# Changing a minibinder against a C2H2-type zinc finger protein

A glutamate projects from one helix of this target, flanked by valines and aromatic side chains, a negative charge in otherwise oily surroundings. The target is a C2H2-type zinc finger protein from Nitrososphaerota, possibly just one domain of it, and the starting binder was a helical miniprotein of 91 residues. All structures and binding changes here were predicted by computation, not observed in experiments.

Target sequence: MLTIDCKDVSSVQNELLVYVADKVEAIPTLKRHQFTLSTLDDDDILDVELVISAIKEYFDSINQGSNFAVISNNEFINITSVNGKVLQNESKPQEGNMFSCTHCGFITQYQVELNVHMRIHYL

Starting binder: SLEKLLEKLYNAIRAFFPSYQKDIFKKLEEIFESGFDPEKILDFLKEFIKIIKKNPIRGKRIFKKLIKKLAKYLEEKDPEFAELAEELFGS

Co-folded model of the target and the binder:
């Protein structure tokens, strides 16, 4: 399981996740400021170099390749600004009820989604 | 295991679908509450395949592989499901 930290690039986190996961054919898990990639088959090994290449390719495609470094630390990849630029939206916080997981900090607007998430913890 | 495949499918749905899929998640909840009843899993997969075919989403190859693996688990209970999955994802 490989974790990609998107704290500095949160506005493109979802697009990056989709691009990378589709390219390396990995199972993504979306989290607040990061996503994880796991293999479809438990016996497979995720090619970390292919993941790093896909991340760099994505940022080149949006003309941001010179602004962010991709730093690997075994099972953790950090996308870090090299010049202080960040990709974050200036949007108002969402208003409304939020349901949270008591085990891991997962948050959703939908009770049904939390119910499914809680069941997964007990697998 | 079946539970791990369903967890992977849930995570992929959350990641690749652009919007919340209330009906999909409700059917997943029913599967878990029933103790993974094969008939409820089959009903879910039939509905999910229809949604994938109607909507241009990324990750179809991942979903195809996940559904084929789930079909192997269900083949003992409903051999016709393997044919349905093949017809809907053929190629």
């Amino acid at each position: 399981m490989l974790t990609i930290d998107c704290k500095d690039v949160s506005s493109v986190q979802n697009e990056l996740l989709v691009y990378v996961a589709d390219k390396v054919e990995a199972i993504p898990t979306l989290k607040r400021h990061q996503f994880t990639l796991s293999t479809l088959d438990d016996d497979d090994i995720l090619d970390v170099e292919l993941v790093i290449s896909a991340i760099k390719e994505y940022f080149d495609s949006i003309n941001q390749g010179s602004n962010f470094a991709v730093i690997s630390n075994n099972e953790f990849i950090n996308i870090t600004s090299v010049n202080g630029k960040v990709l974050q939206n200036e949007s108002k916080p969402q208003e409304g009820n939020m349901f949270s997981c008591t085990h891991c900090g997962f948050i959703t607007q939908y009770q049904v989604e939390l119910n499914v998430h809680m069941r997964i913890h007990y697998l | 295991s079946l539970e791990k495949l369903l967890e992977k499918l849930y995570n992929a749905i959350r990641a690749f679908f652009p919007s919340y899929q209330k009906d999909i998640f409700k059917k997943l909840e029913e599967i878990f509450e029933s103790g993974f009843d094969p008939e409820k899993i089959l009903d879910f997969l039939k509905e999910f395949i229809k949604i994938i075919k109607k909507n241009p989403i990324r990750g179809k190859r991942i979903f195809k592989k996940l559904i084929k693996k789930l079909a192997k688990y269900l083949e003992e209970k409903d051999p016709e499901f393997a044919e349905l999955a093949e017809e809907l994802f053929g190629s």

That glutamate, Glu113, began in a salt bridge with the binder's Arg14. The binder's second helix lay along the target's Val112, Val116 and Ile120, its fourth faced Glu25, Ile27 and Leu40, and its first reached both surfaces. Each variant was made from the running best and compared with it. Changed residues are always the binder's, and their contact partners the target's.

## F32Y and K69N

Phe32 in helix 2 rested on Val116, Arg119 and Ile120, while Lys69 in helix 4 touched Leu40 and paired with Asp41. Computed binding held level, so the starting design stayed. Tyr32 hydrogen-bonded to Arg119, and Asn69 lost the salt bridge. New polar contacts may have offset what was given up.

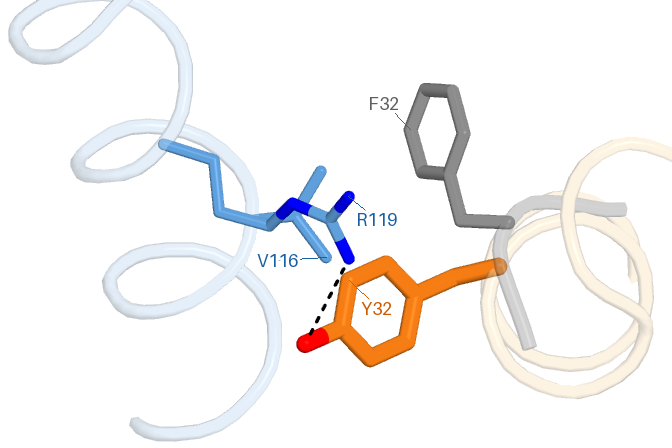
F32Y near the target's Val116 and Arg119, with the old binder laid onto the new pose (old side chain gray, new orange, target blue). These views use one predicted model apiece and draw its polar contacts as dashes; some don't hold up in repeat predictions, and the text doesn't count them.

## Y20N and L28F

In helix 2, Tyr20 lay against Tyr110 and Leu28 against Val116. The predicted ranking hardly moved, and neither change was kept. Asn20 only grazed Tyr110, while Phe28 still covered Val116, suggesting that the ring at 20 was dispensable.

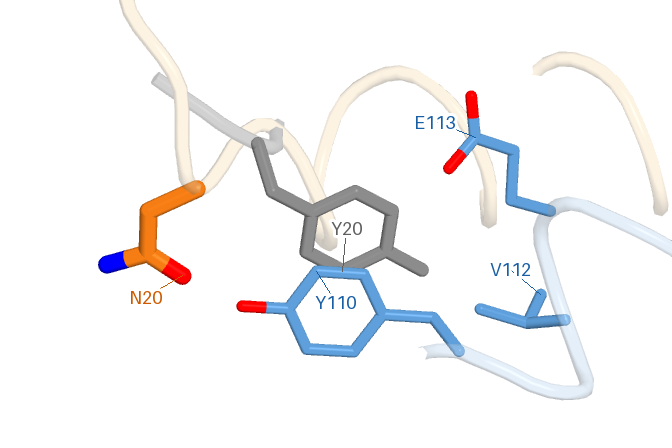
Y20N with the target's Tyr110, Val112 and Glu113.

## L5T, E7V and A15V

All three sat in helix 1, where Leu5 had no lasting partner, Glu7 touched Ile120, and Ala15 met Leu17 and Pro28. Computed binding went up, making this the running best. Val15 additionally reached Val18, Val7 stayed on Ile120, and Thr5 remained out of contact. Both valines plausibly suited their nonpolar partners, though their contributions cannot be separated.

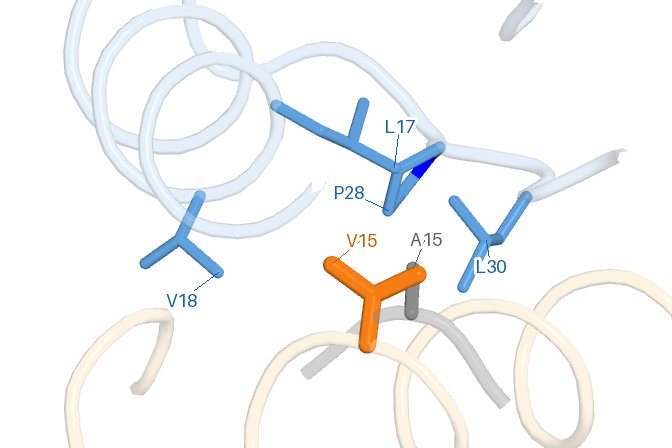
A15V among the target's Leu17, Val18, Pro28 and Leu30.

## E3F, F16Y, F32V and R58D

Glu3 was by now free of the target. Phe16, in helix 1, covered Val18, Ala21, Asp22 and Pro28; Phe32 touched Val116 and Arg119; and the loop residue Arg58 leaned on Val18. The set was discarded after a large predicted loss. Phe3 found Leu123, but Tyr16 left Ala21 and Asp22, Val32 left Val116, and Asp58 touched nothing steadily. Thinner packing in several places probably outweighed the addition.

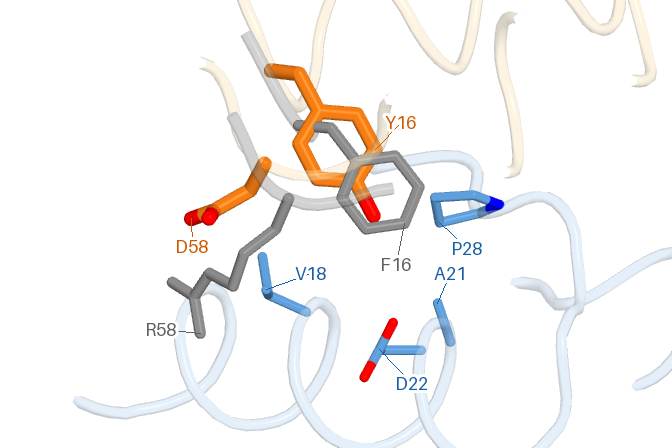
F16Y and R58D near the target's Val18, Ala21, Asp22 and Pro28.

## A12L, E30K, R58P and L66T

Ala12 in helix 1 just brushed Pro28, Glu30 had no partner, Arg58 touched Val18, and Leu66 in helix 4 met Ile27 and Leu40. This variant ranked higher in the prediction and became the running best. Leu12 packed against Ile27 and Pro28, Pro58 held Val18, Thr66 kept only Leu40, and Lys30 stayed clear. Leucine may have filled space over the target's strand, and proline may have stiffened the binder's loop.

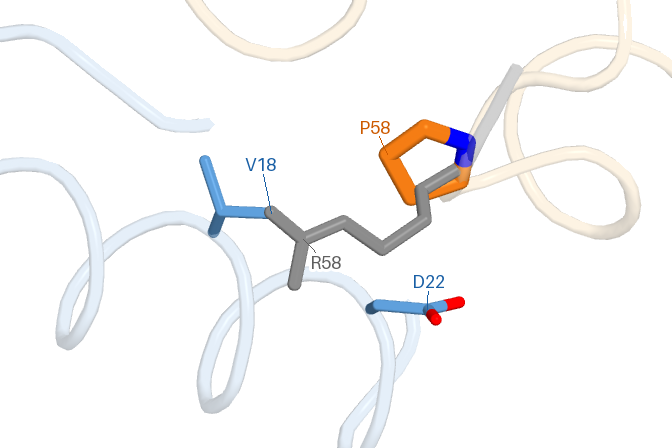
R58P beside the target's Val18 and Asp22.

## K8L, V15W, K22F and K65W

Lys8 in helix 1 touched Ile27 and Leu40, hydrogen-bonded to the backbone of Thr39 and Leu40, and paired with Asp42. Val15 sat on Leu17, Val18 and Pro28, Lys22 skimmed Tyr110, and Lys65 paired with Glu25. Computed binding went down sharply, and the changes were dropped.

Leu8 retained only Ile27, and Trp15 shifted toward Thr29 and Leu30. Phe22 and Trp65 found packing partners, but the salt bridges to Asp42 and Glu25 were gone. Nonpolar bulk was apparently a poor substitute for lysines facing acids.

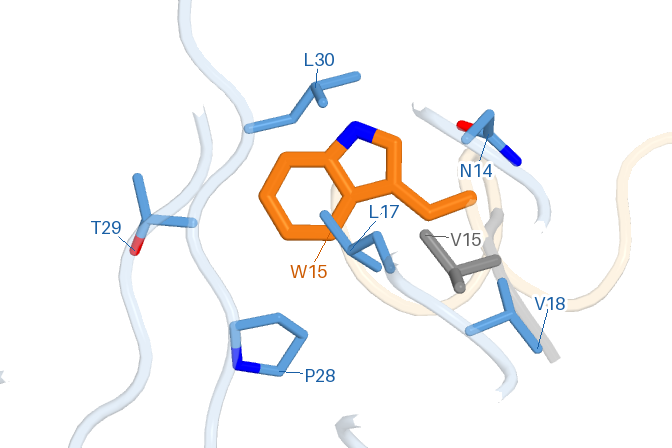
V15W with the target's Asn14, Leu17, Val18, Pro28, Thr29 and Leu30.

## N11H and G90N

Asn11 in helix 1 lay loosely over Ile27, Pro28 and Thr29, and Gly90, near the binder's end, had no partner. The pair was computed to be favorable and joined the running best. His11 was just as loosely placed and Asn90 made no steady contact, so the contacts do not explain the gain.

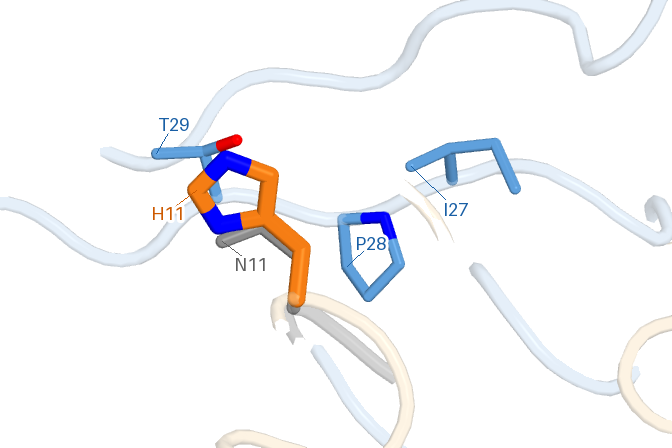
N11H over the target's Ile27, Pro28 and Thr29.

## H11N and L12A

These changes restored two starting residues, replacing the lightly touching His11 and the Leu12 that packed on Ile27 and Pro28. Computed binding went down, so the running best stood. Asn11 remained loose and Ala12 scarcely reached Pro28. Lost leucine packing is the visible explanation, but losing histidine may also have mattered.

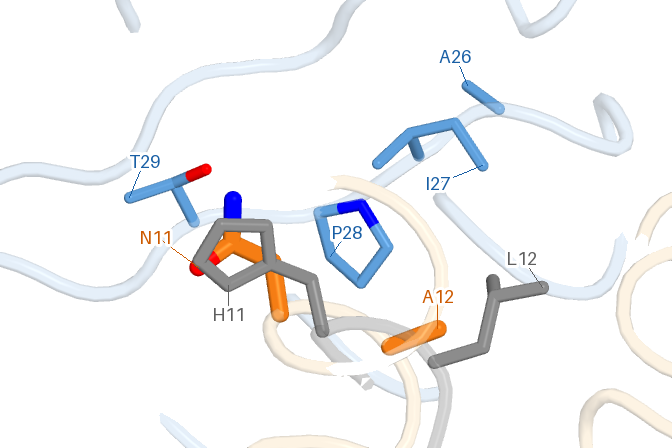
H11N and L12A along the target's Ala26, Ile27, Pro28 and Thr29.

## L2P, P18K and K22E

Leu2 and Pro18 had no steady partners, while Lys22 in helix 2 packed against Tyr110 and hydrogen-bonded to it. The variant was computed to be neutral and was set aside. Pro2 and Lys18 stayed clear, and Glu22 kept the packing without the hydrogen bond, which therefore seemed to matter little.

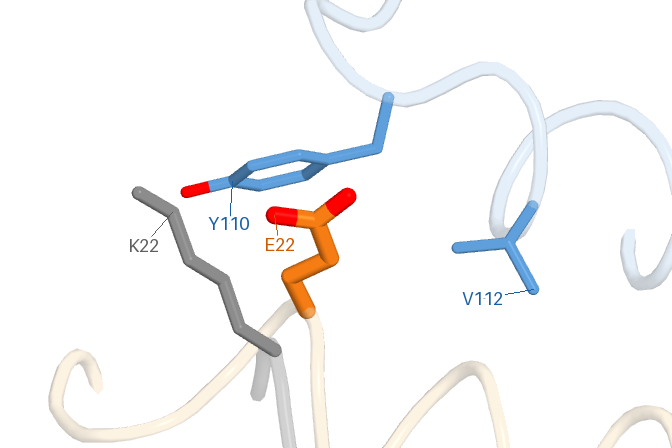
K22E near the target's Tyr110 and Val112.

## E29R, F32Q, P58A and T66D

Glu29 in helix 2 hovered by Val112, Asn115 and Val116, and Phe32 covered Val116, Arg119 and Ile120. Pro58 touched Val18, and Thr66 touched Leu40. A large predicted loss ruled the variant out. It could not be placed reliably on the target, so its contacts are unknown, although putting polar groups against nonpolar surfaces at 32 and 66 may have contributed.

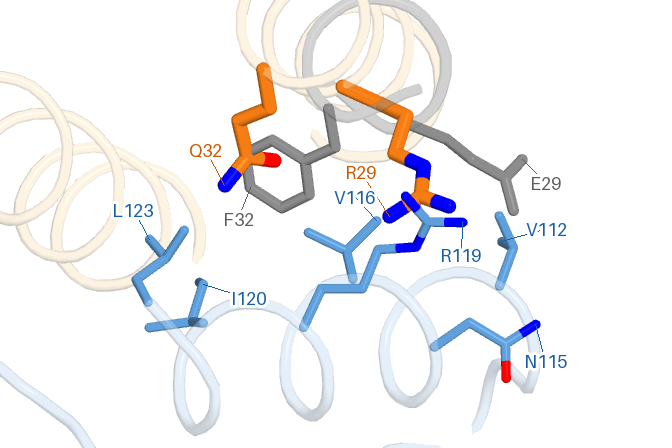
E29R and F32Q, laid onto the earlier design's pose, near the target's Val112, Asn115, Val116, Arg119, Ile120 and Leu123.

## V7A, F25L and F36M

Val7 touched Ile120, Phe25 in helix 2 spanned Tyr110, Val112 and Glu113, and the loop residue Phe36 met Leu123. The variant ranked lower computationally and was not kept. None of the replacements held a steady contact, suggesting that smaller or more flexible side chains covered this helical face poorly.

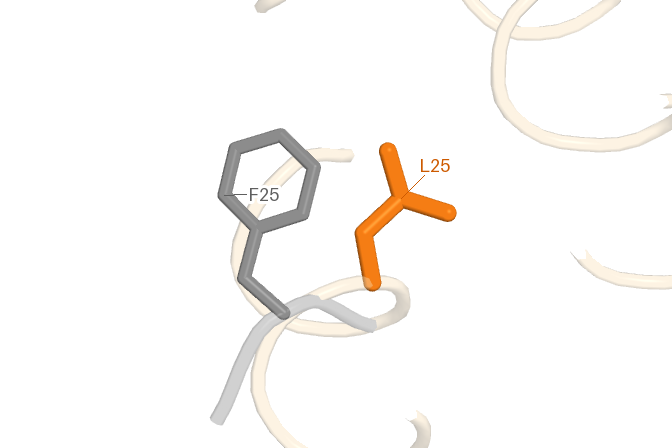
F25L, with the old binder laid onto the new pose and no target residue near enough to draw.

## R14A, F16K and K22R

Arg14 in helix 1 paired with Glu113, packed on Phe106 and hydrogen-bonded to the backbone of Ile107. Phe16 covered Val18, Ala21 and Asp22, and Lys22 held Tyr110. The combination was computed to be strongly unfavorable and was rejected. No trustworthy binding arrangement emerged. Alanine could make none of the arginine's polar bonds, and lysine was probably a poor cover for Val18 and Ala21.

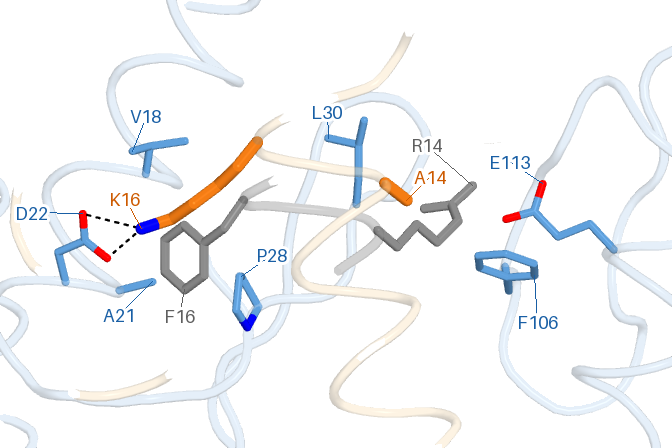
R14A and F16K with the target's Val18, Ala21, Asp22, Pro28, Leu30, Phe106 and Glu113.

## H11W, F16W, F32Q and R61E

His11 skimmed the target's strand, Phe16 and Phe32 occupied their usual patches around Val18 and Val116, and Arg61 in helix 4 paired with Glu25. Computed binding went down steeply, leaving the running best unchanged.

Trp11 reached Ile27, Thr29, Phe106 and His117, and Trp16 added Pro28. However, Gln32 gave up Ile120, Glu61 put acid near acid, and the binder's Leu12 and Pro58 lost packing. Charge repulsion and crowding could both have outweighed the new contacts.

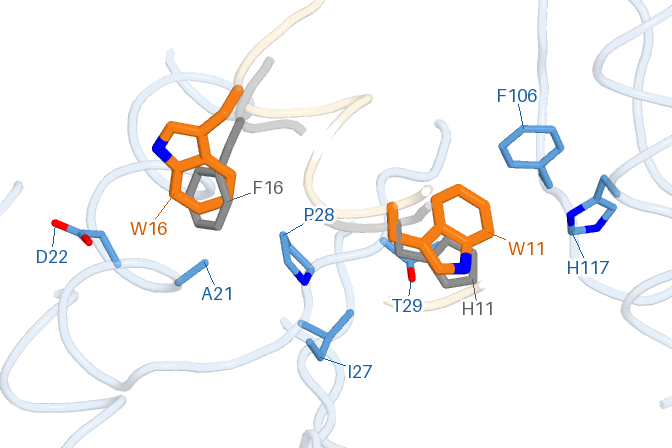
F16W and H11W among the target's Ala21, Asp22, Ile27, Pro28, Thr29, Phe106 and His117.

## K60Y and K69N

In helix 4, Lys60 grazed Asp22, while Lys69 paired with Asp41 and held Leu40 through packing and a backbone hydrogen bond. The result was a predicted loss, and both lysines stayed. Tyr60 remained peripheral, and Asn69 made only a hydrogen bond to Asp41. Less positive charge near these acids may explain it, though K69N had earlier appeared in a neutral variant.

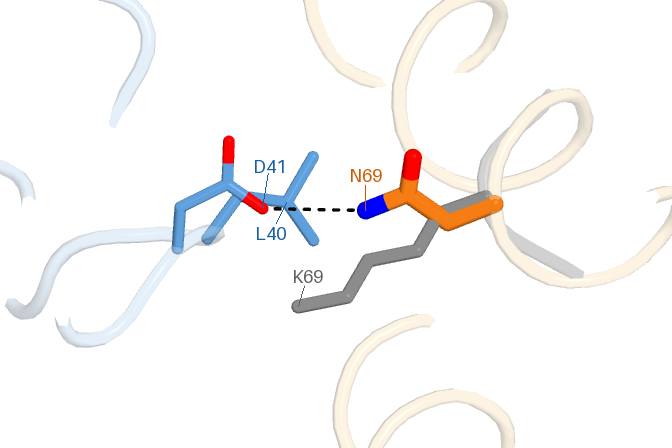
K69N beside the target's Leu40 and Asp41.

## R14K and V15N

Arg14 linked Glu113, Phe106 and Ile107, and its neighbor Val15 nestled against Leu17, Val18 and Pro28. This pair was computed to be unfavorable and went no further. Lys14 preserved only the Glu113 interactions, while Asn15 hydrogen-bonded to the Pro28 backbone but left Val18. The arginine's broad guanidinium group, the valine's nonpolar fit, or both were probably missed.

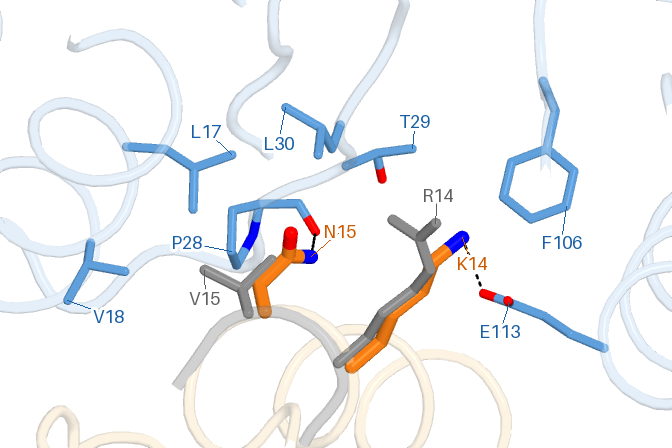
V15N and R14K with the target's Leu17, Val18, Pro28, Thr29, Leu30, Phe106 and Glu113.

## L28F, F32I and I62L

Leu28 touched Val116, Phe32 covered Val116, Arg119 and Ile120, and Ile62 in helix 4 met Glu25, Ile27 and Leu40. The prediction ranked this variant lower, and it was dropped. Phe28 barely reached Val116, Ile32 kept only Arg119, and Leu62 traded Leu40 for Ala26. All three remained hydrophobic, so shape was the likely issue.

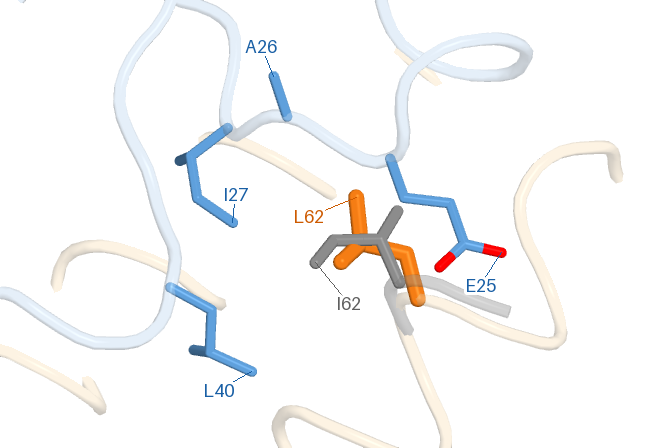
I62L near the target's Glu25, Ala26, Ile27 and Leu40.

## F16M and E29R

Phe16 lay on Val18, Ala21 and Asp22, with Glu29 loosely facing Val112, Asn115 and Val116. Computed binding went down, and neither change was adopted. Met16 kept the same partners and Arg29 just brushed Val116, but the binder's Leu28 lost Val116 and its Phe32 lost Arg119. Arginine may have unsettled helix 2, or methionine may have fitted less snugly.

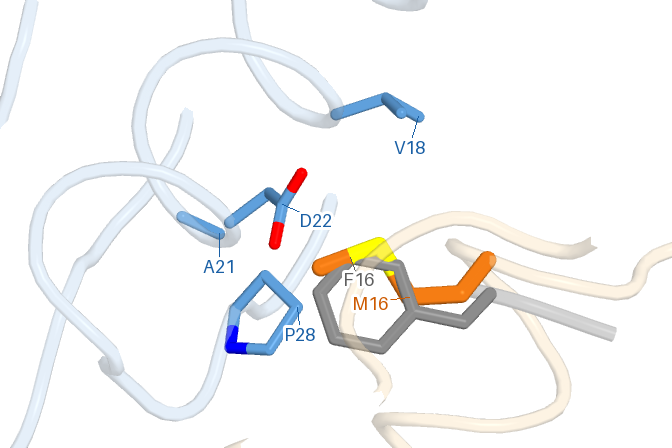
F16M against the target's Val18, Ala21, Asp22 and Pro28.

## Y10F, E29R, K60L and K65R

Tyr10 in helix 1 hydrogen-bonded to Glu113 and touched Ile120. Glu29 and Lys60 made only glancing contacts, and Lys65 paired with Glu25. The predicted loss was large, so the running best remained.

Phe10, lacking the hydroxyl, lost the hydrogen bond, Arg29 met Val112, and Leu60 stayed peripheral. Arg65 paired with Glu25, Asp41 and Asp44, but the binder's Lys8 lost Asp42. The added salt bridges apparently could not make up for the disturbed ties elsewhere.

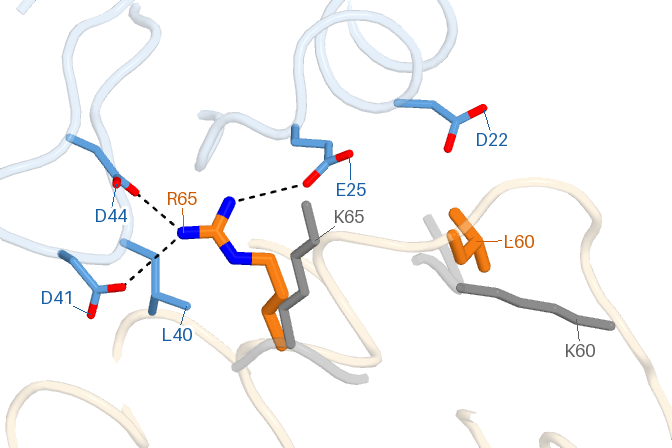
K65R and K60L near the target's Asp22, Glu25, Leu40, Asp41 and Asp44.

## I24L, E29L, E33D and K68A

Ile24 and Lys68 had no steady partners, Glu29 hovered near Val112, Asn115 and Val116, and Glu33 in helix 2 grazed Arg119. Computed binding was essentially unchanged, and the variant was not carried forward. Leu29 packed against all three neighbors and Asp33 paired with Arg119, while Leu24 and Ala68 stayed clear. The contacts do not explain why no gain followed.

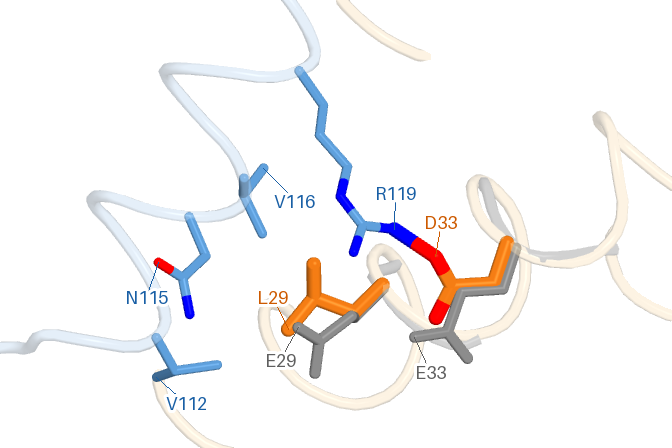
E29L and E33D with the target's Val112, Asn115, Val116 and Arg119.

## The resulting design

The best design overall carried L5T, E7V, N11H, A12L, A15V, E30K, R58P, L66T and G90N. It ranked far higher than the start in the prediction, with a confidently modelled interface.

Final binder: SLEKTLVKLYHLIRVFFPSYQKDIFKKLEKIFESGFDPEKILDFLKEFIKIIKKNPIPGKRIFKKTIKKLAKYLEEKDPEFAELAEELFNS

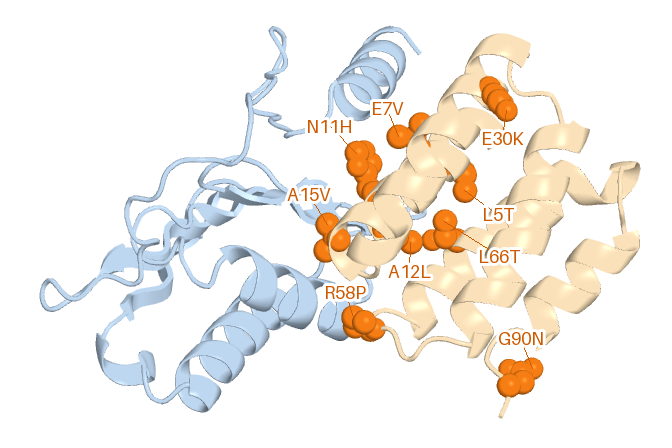
The whole final complex, with the target pale blue, the binder pale orange, and side chains that differ from the start as orange spheres.

## What this target wants from a binder

Because changes always came in groups, individual preferences remain inferences. Around the target's Glu113, the predictions favored a binder with Arg14, which supplied charge, packing and a backbone hydrogen bond, and Tyr10, which supplied a hydroxyl. Along the target's helix from Val112 to Leu123, they favored the binder's aromatic Phe25, Phe32 and Phe36, supported by Val7 and Leu28. Tyrosine seemed tolerable at 32.

Against the target's Leu17, Val18, Ala21, Ile27 and Pro28, the favored binder residues were nonpolar and closely fitted: Leu12, Val15, Phe16, Pro58 and Ile62. The target's Glu25, Asp41 and Asp42 appeared to want positive partners, supplied by the binder's Lys8, Arg61, Lys65 and Lys69.

The predictions disfavored variants that removed the ring at binder position 32, replaced Phe16, put tryptophan or asparagine at 15, or introduced arginine at 29 or an acid at 61. They favored modest nonpolar additions that left the charge pairs intact over bulky side chains that gained contacts while displacing others.